# Substitutions in a helical minibinder against a HEAT repeat protein

The starting design was a 73-residue, three-helix minibinder modelled against a HEAT repeat protein from Echinostomatoidea, or possibly one domain of that protein. All structures and binding effects described here were computed, not measured.

Target sequence: MSGEAVELFPTLDLLCAPKKLNREKGEERLRETTLTQHDLTFLCKWIADKLEGLSNWEEIYGGLMAANIMLQKVNDEQLNELNLIPELEARVLECHDNYEYRVRIAAGQLMGIMCHRRGLPMFKKFLPSVIHGVLDNLERSPDAPVTETESALRELIIAKVCL

Starting design: SPRRLRRLLRRFERELQRLARARTPAARKAIVDRIIAVVQAIARELARDASEEDRRELEEFLEEFPDEVRRRR

Computed backbone of the complex, before any changes:
């Protein structure tokens, strides 16, 4: 049967879990769940809450992954009825500067799907900040893993190129 | 072309690794200049099939891009 808002809470708790295996389980469950319009509206509010304020990195991660999965599942008509992408634009750039590398990677993946859904204008909007952030991070921490800092650009390119 | 984009992405990745190892301001500046050039090439390749107007707007954006990336302090 389809999921309802109450049924979603266990899945959303998994997305924010401290253990990676549990986060992966939550992601799989959310991908498999049929989401009603009520569920989509609830999820948009839930995501906004997780990406604001004093959330810990696991909660921010859960919000980013929920947003990514929503953008994979909704059609254009559903997306146009939601205010998801405009609300994500500033928050995803903030998340790309997060202390936790897993949050930075998740933010890059989300930017990629956002660019897939909105095309060249979104790509142009993100590119200067992404490159500035990558270069600035390497100047501050020259030993930082390069693969973490480049993930957003890779995801933008992958999302745009149809293989 | 997907092959050209993959080649450009590998070049971007290699330049980032060089930047992480660079010890002098002159070496860092040269590598940053090359990174900016590679990113511009990636953007042009992504817009290859875009309209003439979109490509013109992209070129205007890319003309300002190096300054927008570099901080002035």
């Amino acid at each position: 049967m389809s999921g309802e808002a109450v049924e979603l809470f266990p899945t959303l708790d998994l997305l924010c879990a401290p253990k990676k295996l549990n986060r992966e389980k939550g992601e799989e469950r959310l991908r498999e769940t049929t989401l009603t319009q009520h569920d989509l509206t609830f999820l948009c509010k839930w995501i906004a809450d997780k990406l604001e304020g004093l959330s810990n990195w696991e909660e921010i991660y859960g919000g980013l992954m929920a947003a990514n999965i929503m953008l994979q599942k909704v059609n254009d008509e559903q997306l146009n009825e939601l205010n998801l992408i405009p609300e994500l634009e500033a928050r995803v750039l903030e998340c790309h500067d997060n202390y936790e590398y897993r949050v930075r990677i998740a933010a890059g993946q989300l930017m990629g799907i956002m660019c897939h859904r909105r095309g060249l204008p979104m790509f142009k909007k993100f590119l200067p900040s992404v490159i500035h952030g990558v270069l600035d991070n390497l100047e501050r921490s020259p030993d930082a893993p390069v693969t973490e800092t480049e993930s957003a650009l890779r995801e933008l390119i992958i999302a745009k190129v149809c293989l | 072309s997907p092959r050209r984009l993959r080649r450009l992405l590998r070049r971007f990745e290699r330049e980032l690794q060089r930047l992480a190892r660079a010890r002098t301001p002159a070496a860092r500046k040269a590598i940053v200049d090359r990174i900016i050039a590679v990113v511009q090439a990636i953007a042009r390749e992504l817009a290859r099939d875009a309209s003439e107007e979109d490509r013109r707007e992209l070129e205007e954006f890319l003309e300002e891009f190096p300054d927008e990336v570099r901080r002035r302090r």

The binder lay across a helical, largely hydrophobic surface. Its first helix ran along target Val134, Leu138, Val146 and the stretch from Glu150 to Val161. Its second helix met target Phe123, Leu127, Ile131, Leu135, Ile157 and Lys160, and its third followed the target from Lys124 to His132. Salt bridges joined binder Glu13 to target Arg154 and binder Glu57 to target Lys124. Every substitution below was made in the binder, starting from the best design so far.

## 1. Positions 20 and 61

Changing alanine 20 to aspartate and phenylalanine 61 to glutamate was predicted to impair binding severely, and the mutant could not be placed reliably. In helix 1, Ala20 had only grazed target Pro142 and Val146, whereas Phe61 in helix 3 had rested against target Lys124, Leu127 and Pro128. Burying a carboxylate on that mostly nonpolar patch was probably costly, although Asp20 may have contributed. Neither change was kept.

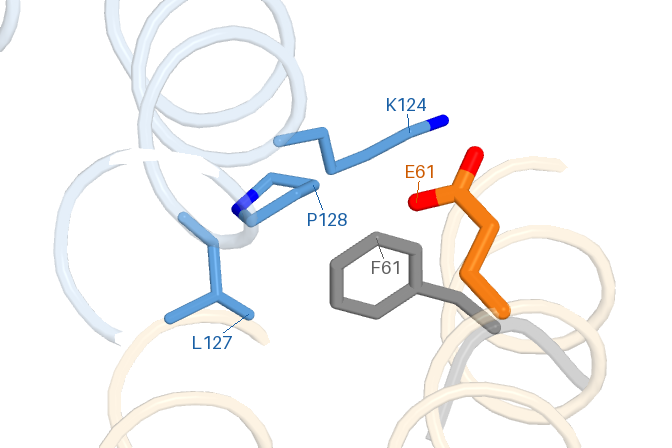
Phenylalanine 61 to glutamate beside target Lys124, Leu127 and Pro128, with the old side chain gray, the new one orange and target residues blue. Each close-up shows one of several predicted models, with close polar atoms joined by dashes; some don't hold up in repeat predictions, and the text doesn't count them.

## 2. Positions 9 and 20

The mutant with leucine 9 to phenylalanine and alanine 20 to arginine was superior by the score. In helix 1, Phe9 retained the leucine's contacts with target Arg154 and Ile157 and also reached Leu153, suggesting that the ring filled this site more completely. Arg20 hydrogen-bonded to the target backbone at Pro142 and Asp143. Either could explain the gain, and both were carried forward.

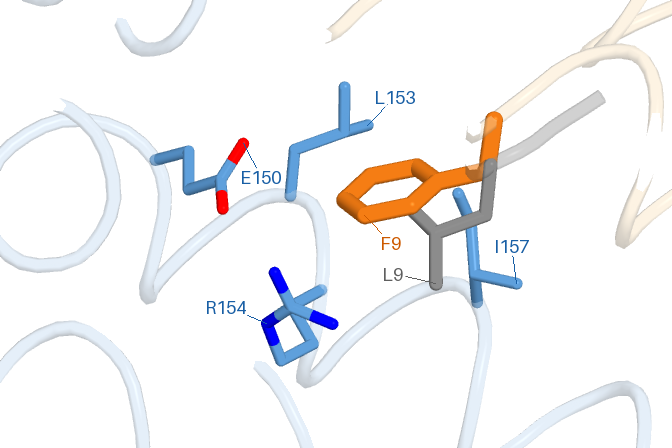
Leucine 9 to phenylalanine, with target Glu150, Leu153, Arg154 and Ile157.

## 3. Positions 17, 46 and 47

Together, glutamine 17 to glutamate, leucine 46 to alanine and alanine 47 to phenylalanine were predicted to be advantageous. In helix 2, Phe47 kept the alanine's contact with target Leu120 and took over Phe123 and Lys160 from Leu46, while Ala46 settled against target Ile157. Shrinking one side chain may have made room for its neighbor's ring. Glu17 sat more closely against target Val146 than the glutamine had. All three entered the best design so far.

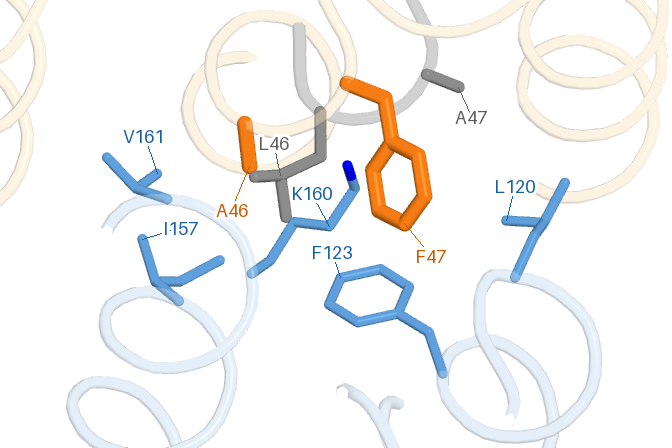
Leucine 46 to alanine and alanine 47 to phenylalanine, with target Leu120, Phe123, Ile157, Lys160 and Val161.

## 4. Positions 6 and 39

Substituting arginine 6 to glutamate and valine 39 to tyrosine was predicted to improve binding. Arg6 had made no lasting contact, but Glu6 formed a salt bridge with target Arg154, replacing a like charge with a complementary one. In helix 2, Tyr39 preserved the valine's contacts with target Leu127 and Ile131, hydrogen-bonded to their backbone and reached Leu153. Both were retained, with their separate contributions unresolved.

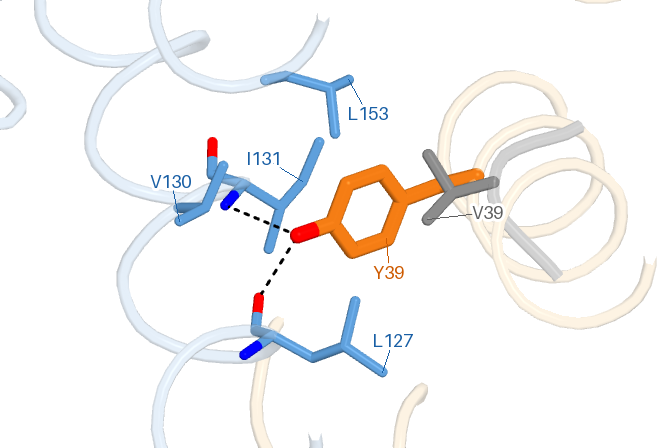
Valine 39 to tyrosine, with target Leu127, Val130, Ile131 and Leu153.

## 5. Positions 20, 47 and 57

Arginine 20 to lysine, phenylalanine 47 to valine and glutamate 57 to arginine gave a far inferior mutant by the score, with no dependable binding mode. Arg20 had bonded to the target backbone at Ser141, Pro142 and Ala144, Phe47 had covered target Leu120, Phe123 and Lys160, and Glu57 had paired with target Lys124. Losing the ring and putting a positive charge near that lysine were both plausible causes. The mutant was discarded.

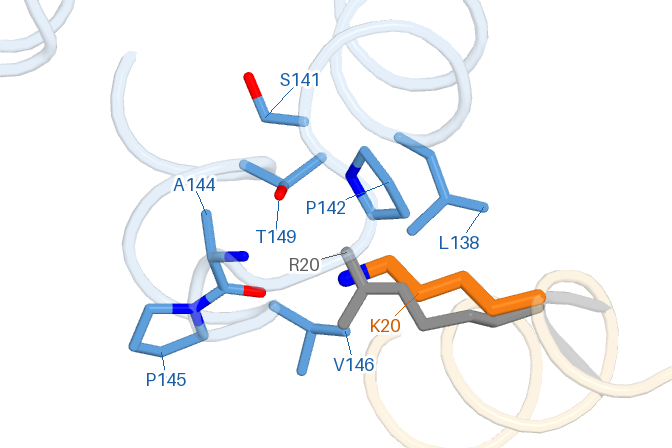
Arginine 20 to lysine, overlaid on the earlier design's pose, with target Leu138, Ser141, Pro142, Ala144, Pro145, Val146 and Thr149.

## 6. Positions 9 and 68

Phenylalanine 9 to methionine, combined with glutamate 68 to methionine, was predicted to be damaging. Phe9 had by now spanned target Glu150, Leu153, Arg154 and Ile157, but Met9 touched only Arg154, so a flexible chain seemed a poor stand-in for the ring. In helix 3, Met68 gave up target Pro128 and made a backbone hydrogen bond to His132. Both substitutions were dropped.

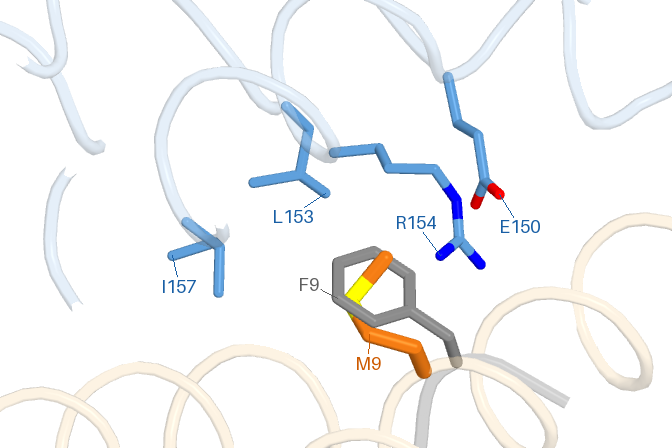
Phenylalanine 9 to methionine, with target Glu150, Leu153, Arg154 and Ile157.

## 7. Positions 47 and 58

Phenylalanine 47 to tyrosine and leucine 58 to isoleucine were predicted to be tolerated, with essentially no change. Tyr47 met the same target residues as before, Leu120, Phe123 and Lys160, and Ile58 in helix 3 stayed against target Leu120 and Phe123. Conserving an aromatic ring and an aliphatic side chain apparently preserved the fit. The best design so far remained in place.

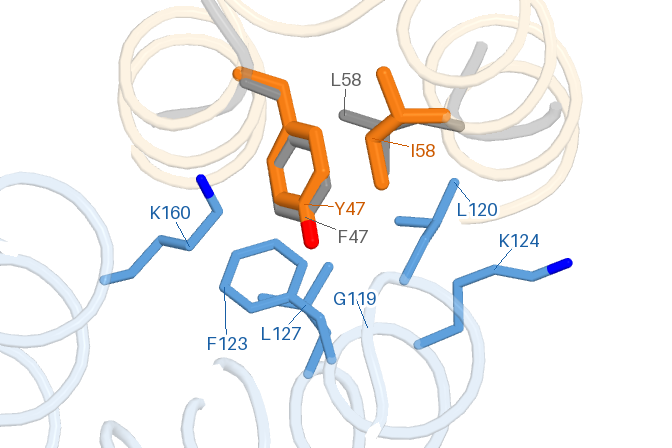
Phenylalanine 47 to tyrosine and leucine 58 to isoleucine, with target Gly119, Leu120, Phe123, Lys124, Leu127 and Lys160.

## 8. Positions 9 and 58

With phenylalanine 9 to leucine and leucine 58 to tyrosine, binding was predicted to be greatly impaired. Leu9 lost target Glu150 but held Leu153, Arg154 and Ile157. Tyr58 left target Leu120 and Phe123 for Lys124 and Leu127, while binder Ala43 and Ala46 lost their contacts with target Leu127 and Ile157, respectively. The bulky tyrosine may have disturbed the seating of helix 2. Neither change was adopted.

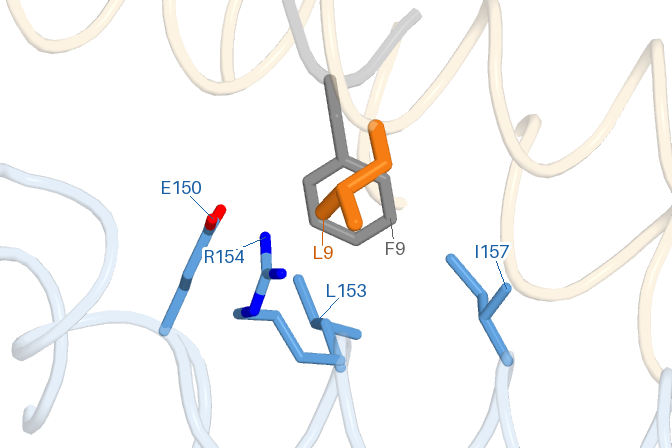
Phenylalanine 9 to leucine, with target Glu150, Leu153, Arg154 and Ile157.

## 9. Positions 5 and 16

The pairing of leucine 5 to phenylalanine with leucine 16 to valine was markedly inferior by the score. Phe5 found no partners beyond the leucine's, target Ile157 and Val161. Val16 kept target Leu138 and Val146 but no longer reached Val134. Its shorter reach and weaker helix propensity may have mattered, though Phe5 could not be excluded as a cause. Both leucines stayed.

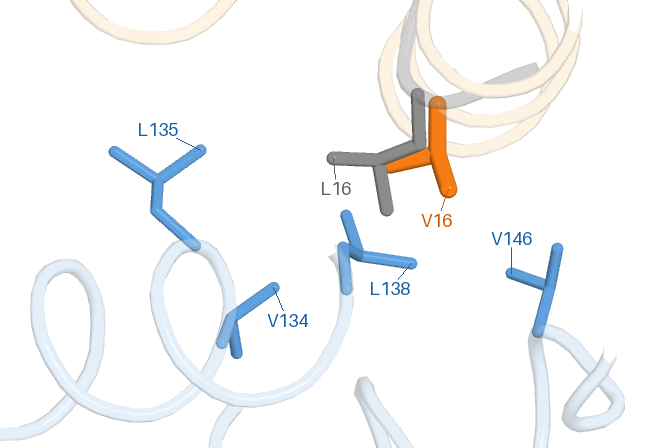
Leucine 16 to valine, with target Val134, Leu135, Leu138 and Val146.

## 10. Positions 39 and 72

Changing tyrosine 39 to phenylalanine and arginine 72 to threonine was predicted to impair binding. Phe39 still lay against target Leu127, Ile131 and Leu153 but lacked the hydroxyl for bonding to the backbone. A ring at this position may have needed that bond to pay for its bulk. Thr72, in the terminal loop, remained against target His132 and added a hydrogen bond to it. The pair was set aside.

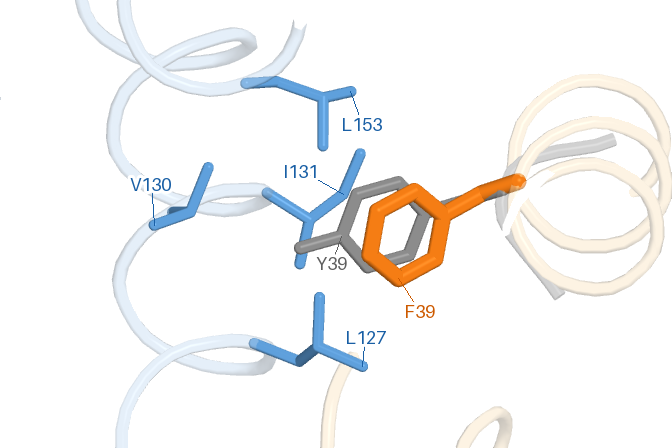
Tyrosine 39 to phenylalanine, with target Leu127, Val130, Ile131 and Leu153.

## 11. Positions 20 and 39

Reverting arginine 20 to alanine and tyrosine 39 to valine was predicted to be advantageous. Both positions lost their hydrogen bonds to the target backbone. Ala20 now touched target Leu138, and Val39 kept Leu127 and Ile131 while releasing Leu153. Binder Val69 regained target Ile131, and binder Glu68 made a backbone hydrogen bond to target His132. The contacts did not clearly explain the gain, but it suggested that Phe9 and Glu6 had been the useful changes in mutants 2 and 4. This mutant became the best design so far.

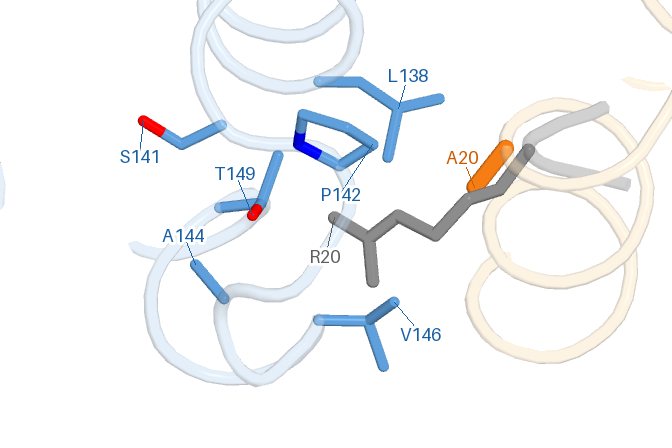
Arginine 20 to alanine, with target Leu138, Ser141, Pro142, Ala144, Val146 and Thr149.

## 12. Positions 9, 17 and 46

Phenylalanine 9 to leucine, glutamate 17 to aspartate and alanine 46 to serine were together predicted to be highly damaging. Leu9 lost target Leu153, the shorter Asp17 only brushed target Val146, and the polar Ser46 had a weak hold on target Ile157 and Lys160. Packing thus thinned at all three sites, and none of the changes was kept. Every mutant that removed Phe9 had fared worse, although always with other substitutions present.

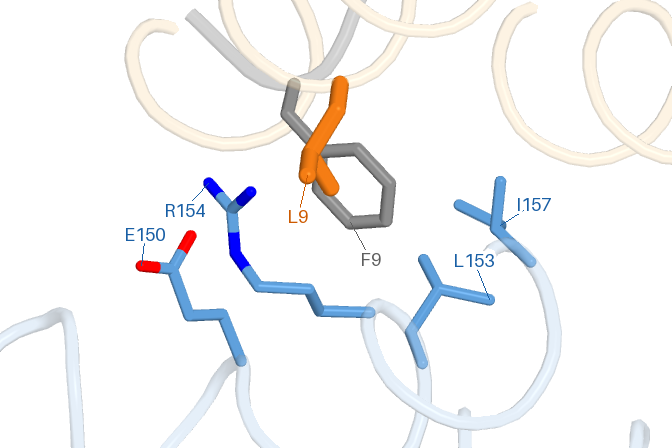
Phenylalanine 9 to leucine, with target Glu150, Leu153, Arg154 and Ile157.

## 13. Positions 6 and 19

The mutant carrying glutamate 6 to serine and leucine 19 to asparagine was inferior by the score and was not retained. Ser6 lost the salt bridge to target Arg154 and found no stable replacement. In helix 1, Asn19 stayed against target Leu138 and bonded to its backbone. That bond apparently did not offset the lost charge pair, the reduced hydrophobicity, or both.

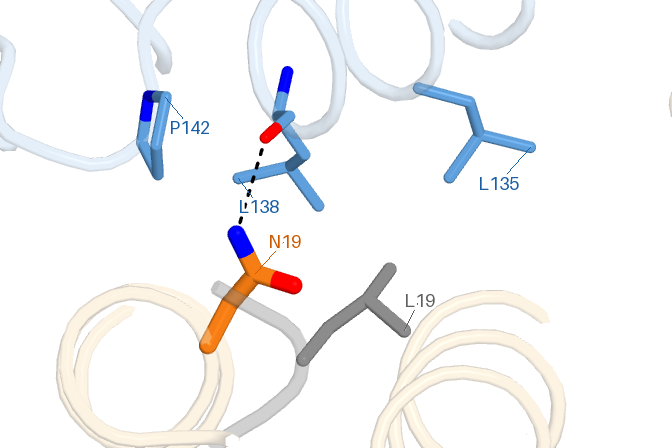
Leucine 19 to asparagine, with target Leu135, Leu138 and Pro142.

## 14. Positions 16 and 71

Leucine 16 to alanine with arginine 71 to proline was predicted to impair binding. Like valine before it, Ala16 touched target Leu138 and Val146 but fell short of Val134, again suggesting a need for leucine's length. In the terminal loop, Pro71 met target Leu135 but lost the backbone hydrogen bond to His132, and binder Val69 lost its own bond to that histidine. The mutant was discarded.

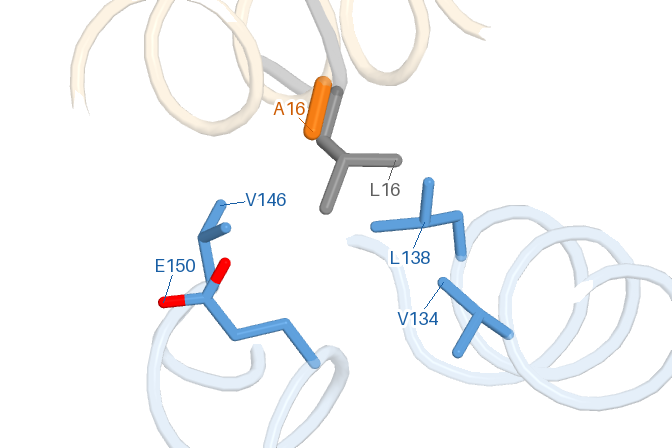
Leucine 16 to alanine, with target Val134, Leu138, Val146 and Glu150.

## 15. Positions 5, 46 and 57

Substituting leucine 5 to isoleucine, alanine 46 to aspartate and glutamate 57 to glutamine was predicted to be damaging. Ile5 kept target Ile157 but lost Val161. Asp46 placed a charge against target Ile157 and reached Lys160 without forming a salt bridge. Neutral Gln57 lost the salt bridge to target Lys124 and only skimmed that residue and Leu120. Any of these could have contributed, and none was carried forward.

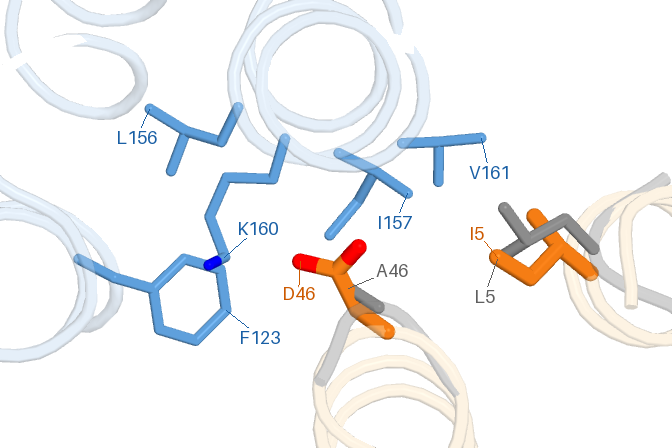
Alanine 46 to aspartate and leucine 5 to isoleucine, with target Phe123, Leu156, Ile157, Lys160 and Val161.

## 16. Positions 54 and 61

Aspartate 54 to serine and phenylalanine 61 to leucine produced a mutant far inferior by the score. In helix 3, Ser54 retained little of the aspartate's contact with target Leu120. Leu61 kept target Lys124 and Pro128 but traded Leu127 for Phe123, and the salt bridge from binder Glu57 to target Lys124 disappeared. Together with mutant 1, this suggested that position 61 needed the ring's size and shape as well as its hydrophobicity. Neither change was kept.

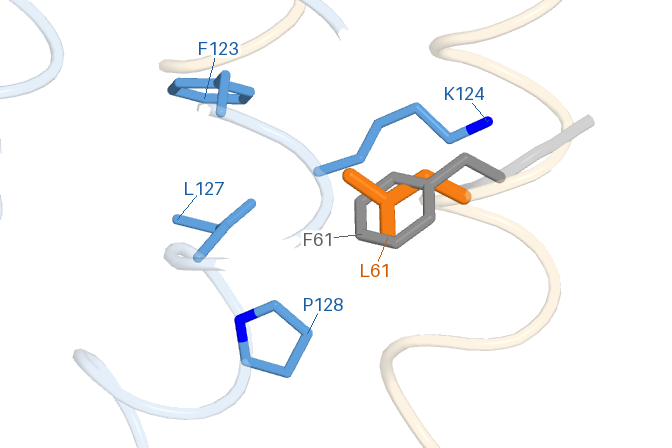
Phenylalanine 61 to leucine, with target Phe123, Lys124, Leu127 and Pro128.

## The final design and the target's preferences

Mutant 11 was the best overall, far superior to the start by the score and with a confidently predicted interface. It differed from the start at Glu6, Phe9, Glu17, Ala46 and Phe47.

Final design: SPRRLERLFRRFERELERLARARTPAARKAIVDRIIAVVQAIAREAFRDASEEDRRELEEFLEEFPDEVRRRR

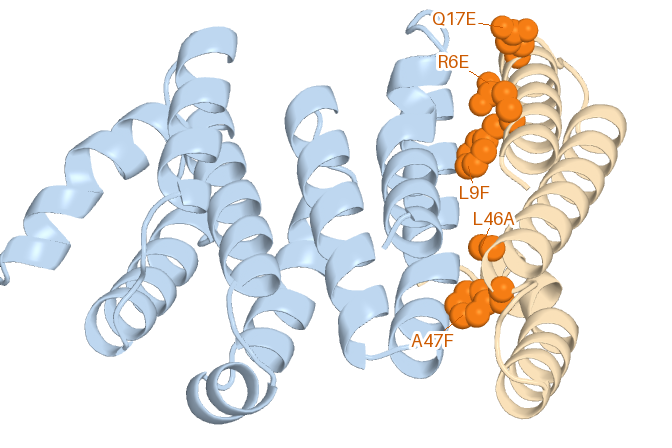
The final complex, with the target pale blue, the binder pale orange and side chains that differ from the start as orange spheres.

Because substitutions were always combined, individual preferences remained inferences. The predictions favored aromatic side chains at three binder positions: Phe9 against target Leu153, Arg154 and Ile157; phenylalanine or tyrosine at 47 against Leu120, Phe123 and Lys160; and Phe61 against Lys124, Leu127 and Pro128. Binder Phe12 and Phe65 also lay in the interface but were never varied.

Around these rings, the predictions favored aliphatic residues in the binder: leucine at 5, 16 and 19, leucine or isoleucine at 58, valine at 39, and alanine at 20 and 46. They also favored glutamates at 6 and 57, opposite target Arg154 and Lys124. They disfavored removing the rings, shortening Leu16, enlarging Leu58, losing those salt bridges, and placing polar or charged groups at 46 or 61. Extra hydrogen bonds to the target backbone were no dependable substitute for well-fitted nonpolar packing.